# Designing a nanobody against a Thalassiosira oceanica protein

A tyrosine, able both to pack and to hydrogen-bond, sits on a helix of our target, a cyclic nucleotide-binding domain-containing protein from Thalassiosira oceanica. Around it lie further helices, loops and several charged side chains. Nothing here is measured: every structure and outcome is a computed prediction.

The target sequence: MVQKRVQKKDADAIYFLGLKHYFGELGLTKDISRVIELFTQAAELGSVKAHHKLGLVYYTGNGVKEDKSRGIHHWQQAAMKGNVESRHILGAAEHDNGNHQLAVQHWMISAKIGEQDSLNCIKELFMEGHATKAQYTEALLGYRDAVEEMKSSQREEAERLGI

The starting nanobody: QVQLAETGGGLVQPGGARTLSCAASESVSSMSAMGWYRQAPGKPRELVAEIYRGGYTDYGDSLKGRFTISRDNAANTVNLQMNNLAPEDTALYYCNAGKERGGRLLSYWGQGTQVTVSS

Numbering runs sequentially along each chain, without an antibody scheme. That tyrosine is the target's Tyr22. Mutations are always in the binder, and each is judged against the working design, the best so far.

## 1. Tyr52Leu, Leu105Asp and Ser107Arg

Would Tyr52Leu, Leu105Asp and Ser107Arg together give weaker or stronger predicted binding? Weaker, most likely.

In CDR2, leucine keeps the tyrosine's packing on the target's Leu56, Thr60 and Asn62 but loses its hydrogen bonds to Tyr22 and Lys53. In CDR3, Asp105 gives up contact with the target's Lys30, while Arg107 bonds to the Tyr22 backbone but brings positive charge near that lysine. Any of the three could be responsible, and none is kept.

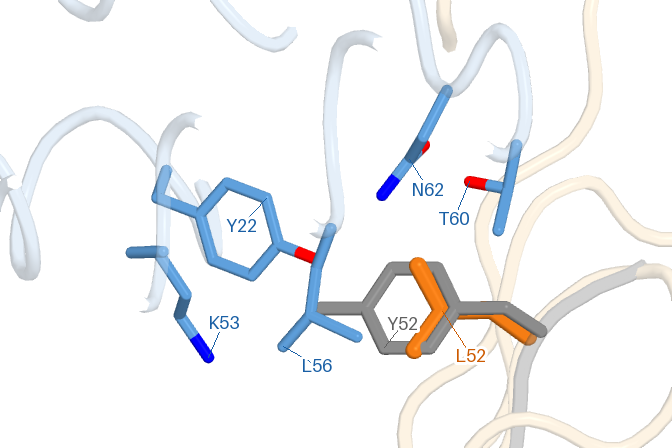
Tyr52Leu beside target Tyr22, Lys53, Leu56, Thr60 and Asn62, with the old side chain gray, the new one orange and target residues blue. Dashes in these pictures mark polar contacts in a single prediction; the text goes by what most predictions agree on, which may be fewer bonds.

## 2. Glu50Tyr

Briefly, what does Glu50Tyr do to predicted binding? It impairs it severely.

Glu50, in CDR2, forms a salt bridge with the target's Lys53 and both packs and hydrogen-bonds with Tyr22. Tyrosine is bulkier and uncharged, but the variant has no reliable pose, so we cannot tell which difference matters. Glutamate stays.

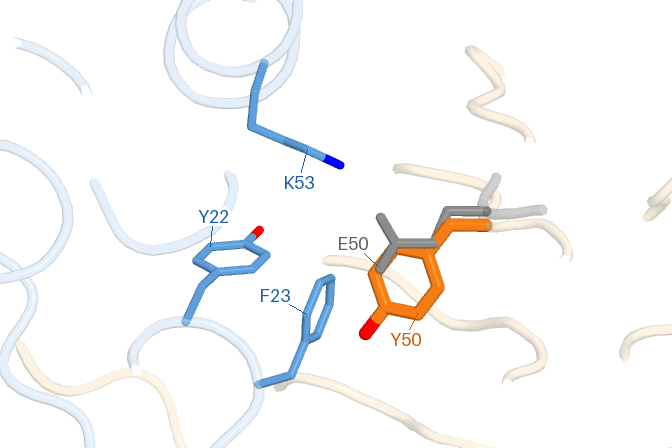
Glu50Tyr with target Tyr22, Phe23 and Lys53.

## 3. Tyr52Arg

Is Tyr52Arg predicted to improve on the working design? No, it is a large step backward.

Again no trustworthy pose emerges. The ring that rests on the target's Leu56 and Thr60 gives way to a flexible, positive side chain, plausibly a poor match for a partly nonpolar surface beside Lys53.

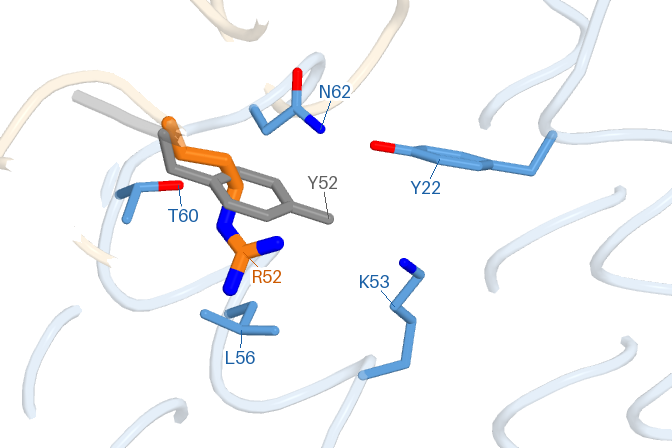
Tyr52Arg laid onto the earlier design's pose, with target Tyr22, Lys53, Leu56, Thr60 and Asn62.

## 4. Ser32Asn

Does Ser32Asn weaken or strengthen modelled binding? It weakens it greatly.

Ser32, in CDR1, hydrogen-bonds to the target's loop residue Asn62; asparagine merely touches it. The binder's Arg53 and Tyr56 also lose bonds to Gly61 and Tyr59, although contacts appear elsewhere. The small hydroxyl seems to fit where a longer amide does not, and serine remains.

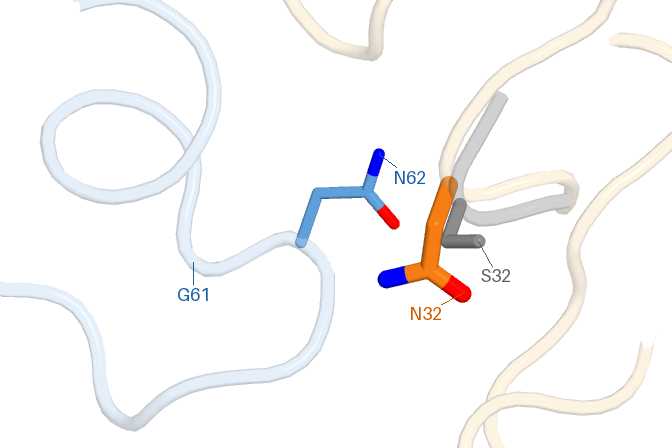
Ser32Asn with target Gly61 and Asn62.

## 5. Tyr52Phe

Does Tyr52Phe tighten the binder's predicted hold? No, binding stays roughly where it was.

Phenylalanine loses the hydrogen bonds to the target's Tyr22 and Lys53 yet still packs against Leu56, Thr60 and Asn62. The ring therefore appears to matter more than its hydroxyl. With nothing gained, we keep tyrosine.

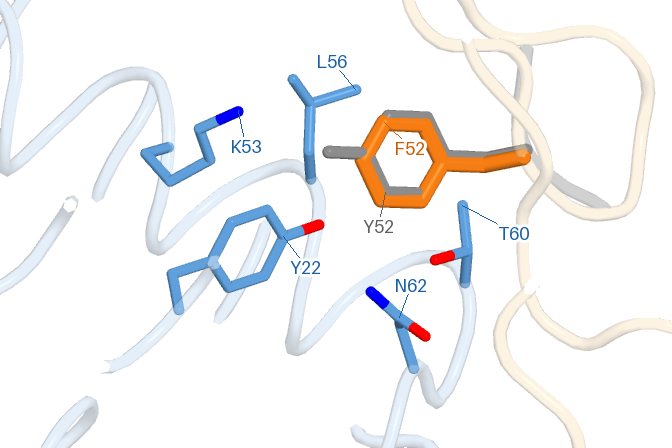
Tyr52Phe with target Tyr22, Lys53, Leu56, Thr60 and Asn62.

## 6. Leu105Thr

Would we expect Leu105Thr to bind more weakly or more strongly? More strongly, most likely.

Leucine lies against the target's Lys30 and Gly63. Threonine instead touches Ile32, and its backbone hydrogen-bonds to that of Lys30. A short, beta-branched residue may help CDR3 lie along this target loop. This becomes the working design.

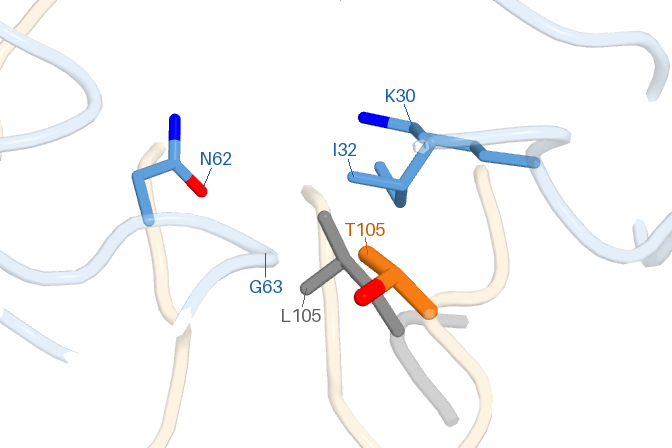
Leu105Thr with target Lys30, Ile32, Asn62 and Gly63.

## 7. Ser29Thr, Leu106Val and Ser107Ile

How do Ser29Thr, Leu106Val and Ser107Ile affect predicted binding? They improve it.

Position 29, in CDR1, makes no lasting contact either way. In CDR3, residue 106 moves from the target's Thr29 to Leu28 and Lys30. Ser107 touched Lys30 and paired backbones with Leu28; isoleucine pairs with Thr29 and packs on it, Tyr22 and Ile32. The binder's Tyr37 and Asn96 also reach Tyr22. Added nonpolar contact may help, but this design cannot apportion credit. All three carry forward.

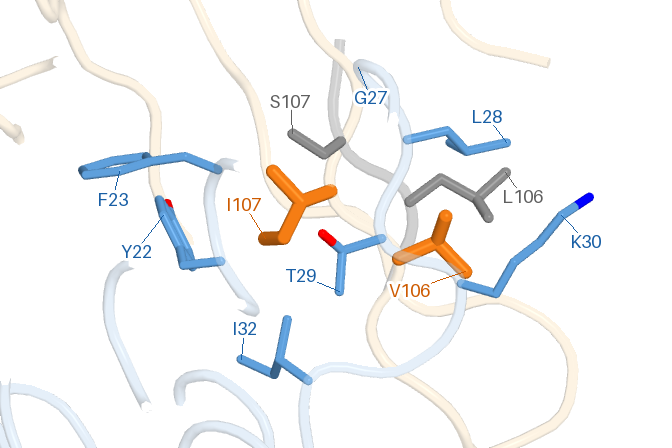
Ser107Ile and Leu106Val with target Tyr22, Phe23, Gly27, Leu28, Thr29, Lys30 and Ile32.

## 8. Tyr52Phe, Tyr56Phe and Ile107Ser

Are Tyr52Phe, Tyr56Phe and Ile107Ser, taken together, a predicted improvement? No, a step backward.

Phe52 packs as before. Phe56, also in CDR2, touches more nonpolar target residues, including Ala92 and Ala93, but loses the hydrogen bond to Asp96. Ser107 finds new backbone bonds while abandoning the target's Tyr22 and Ile32. Since Tyr52Phe alone was neutral earlier, suspicion falls on the other two. We keep none.

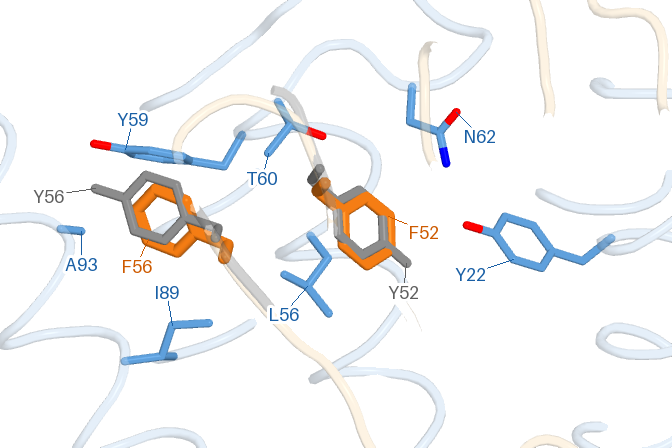
Tyr56Phe and Tyr52Phe with target Tyr22, Leu56, Tyr59, Thr60, Asn62, Ile89 and Ala93.

## 9. Gly98Asp

Is Gly98Asp expected to weaken or strengthen binding? To strengthen it.

Glycine at this CDR3 position has no stable target contact. Aspartate packs against the target's Tyr22 and hydrogen-bonds to both it and Asn62, while the binder's Glu50 gives up its own bond to Tyr22. A short hydrogen-bond acceptor linking two parts of the site probably explains the gain. Asp98 joins the working design.

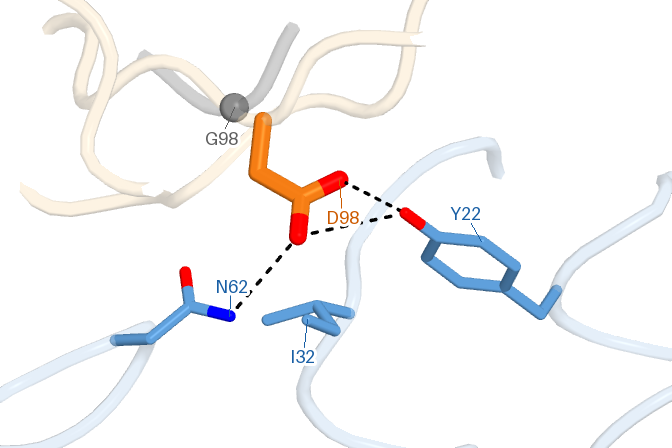
Gly98Asp with target Tyr22, Ile32 and Asn62.

## 10. Ile107Ser

Does Ile107Ser alone strengthen the modelled grip? No, binding gets much weaker.

Isoleucine now packs against the target's Tyr22, Lys30 and Ile32, with a backbone bond to Lys30. Serine retains only the Lys30 packing, and the binder's Asn96 and Asp98 lose their bonds to Tyr22. This isolates the value of Ile107, whose nonpolar bulk seems to brace the neighboring polar contacts. It stays.

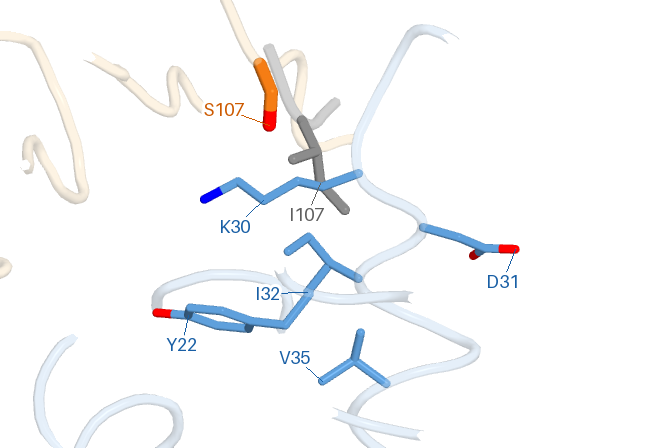
Ile107Ser with target Tyr22, Lys30, Asp31, Ile32 and Val35.

## 11. Tyr52Asn

Would Tyr52Asn be predicted to bind more weakly or more strongly? Far more weakly.

Of the tyrosine's target partners, Leu56, Thr60 and Asn62, asparagine reaches only Thr60. The pose shifts, breaking the binder's links from Tyr56 to Asp96 and from Asp61 to Lys49. Alongside the other substitutions here, this suggests that position 52 needs a broad aromatic face.

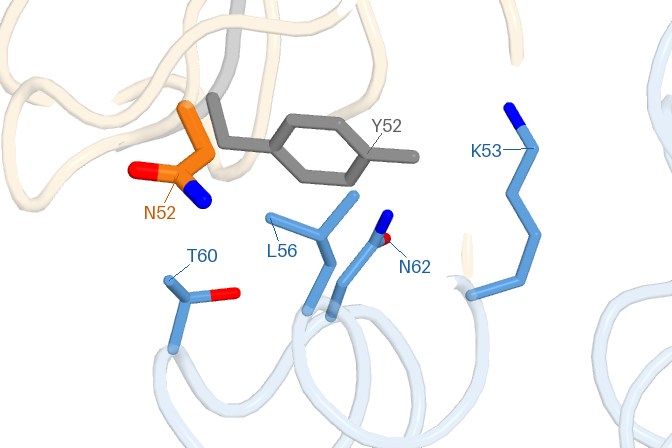
Tyr52Asn with target Lys53, Leu56, Thr60 and Asn62.

## 12. Glu50Phe

And Glu50Phe, in brief? It has essentially no predicted effect, so glutamate remains.

The salt bridge to the target's Lys53 disappears, and phenylalanine only grazes Tyr22. That bridge thus looks dispensable here. Why was tyrosine so damaging earlier? The contacts do not say; both the hydroxyl and the surrounding design differ.

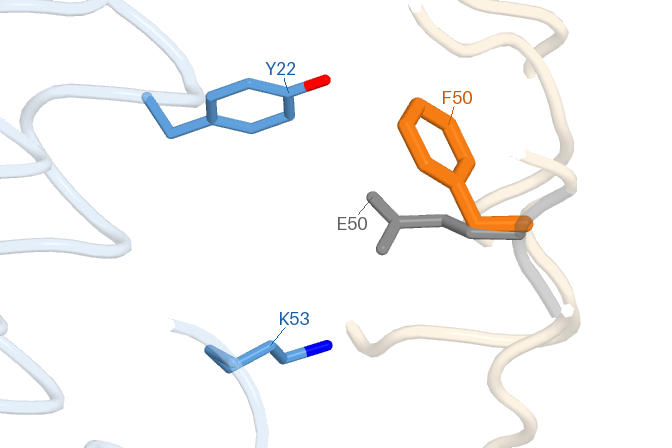
Glu50Phe with target Tyr22 and Lys53.

## 13. Asp98Leu, Arg104Tyr and Thr105Asn

Do the predictions make Asp98Leu, Arg104Tyr and Thr105Asn an improvement? No, a major step backward.

Leu98 touches the target's Ile32 and Asn62 but cannot replace aspartate's hydrogen bonds. Tyr104 packs on Lys30 and Asp31, forfeiting arginine's salt bridge to Asp31. Asn105 trades threonine's packing and backbone bond with Ile32 for bonds to the backbones of Lys30, Asp31 and Gly63. Each CDR3 mutation sacrifices something, so none takes sole blame, and all are dropped.

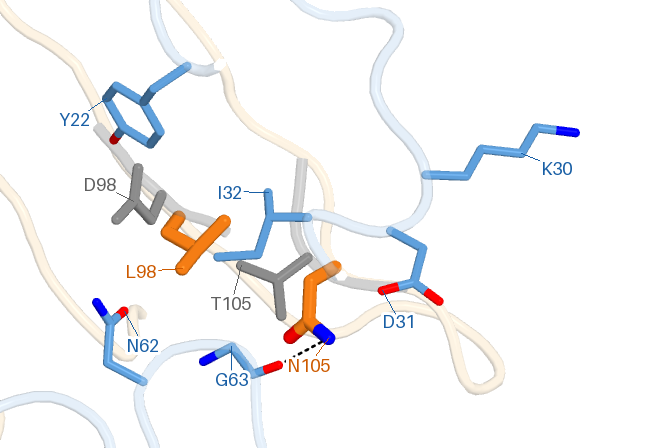
Thr105Asn and Asp98Leu with target Tyr22, Lys30, Asp31, Ile32, Asn62 and Gly63.

## 14. Arg53Met

Does Arg53Met weaken or strengthen computed binding? Neither; it holds steady.

This CDR2 arginine hydrogen-bonds to the backbone of the target's Gly61, whereas methionine just brushes Thr60. The bond apparently contributes little, and the working design is unchanged.

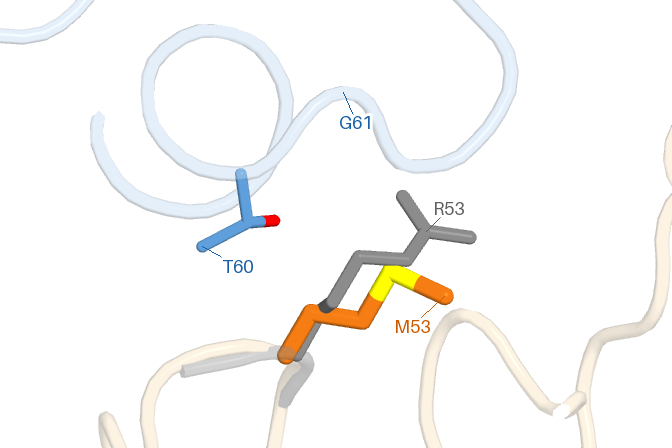
Arg53Met with target Thr60 and Gly61.

## 15. Thr105Leu

Does Thr105Leu give a firmer predicted hold? No, binding gets far weaker.

Threonine packs on the target's Ile32 and Gly63 and pairs backbones with Ile32. Leucine bonds to the Lys30 backbone instead and lies against Lys30, Asn62 and Gly63. The binder's Ile107 loses its own Lys30 bond and its Ile32 packing, suggesting that the larger residue pushes CDR3 out of register. Threonine stays.

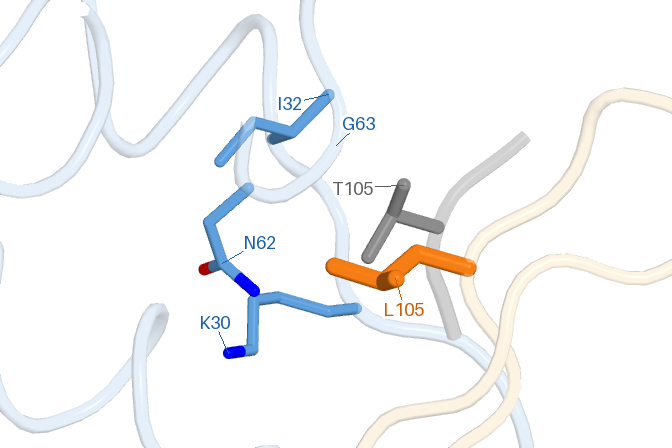
Thr105Leu with target Lys30, Ile32, Asn62 and Gly63.

## What this target wants

The best design is the ninth, carrying Ser29Thr, Gly98Asp, Leu105Thr, Leu106Val and Ser107Ile. It is predicted to bind far better than the start, with a confidently modelled interface.

Its sequence: QVQLAETGGGLVQPGGARTLSCAASESVTSMSAMGWYRQAPGKPRELVAEIYRGGYTDYGDSLKGRFTISRDNAANTVNLQMNNLAPEDTALYYCNADKERGGRTVIYWGQGTQVTVSS

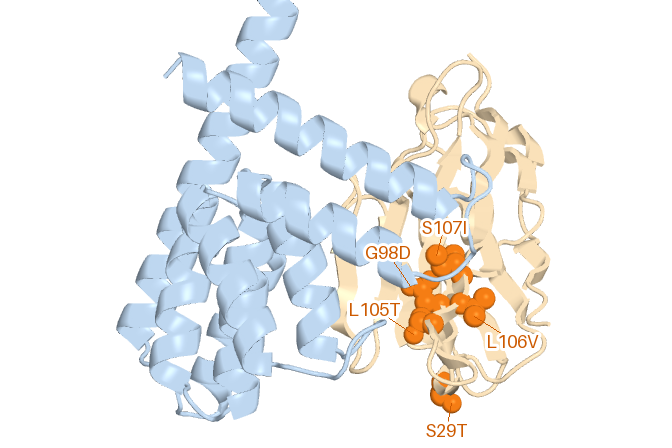
The final complex, with the target pale blue, the binder pale orange and side chains that differ from the start as orange spheres.

The predictions favor a CDR3 fitted around the target's Tyr22 and Ile32: a short acceptor at 98 bridging Tyr22 and Asn62, compact threonine at 105, and nonpolar isoleucine at 107. They also favor an aromatic ring at 52 over the target's Leu56 and Thr60, and a small hydroxyl at 32 facing Asn62.

The binder's Asp58, Asp61, Lys64 and Arg104 meet opposite charges, and its Tyr56 bonds to Asp96, though none is tested alone. Positions 50 and 53 tolerate phenylalanine and methionine, respectively. The predictions argue against arginine or asparagine at 52, asparagine at 32, leucine at 105, serine at 107 and, at least in the starting design, tyrosine at 50.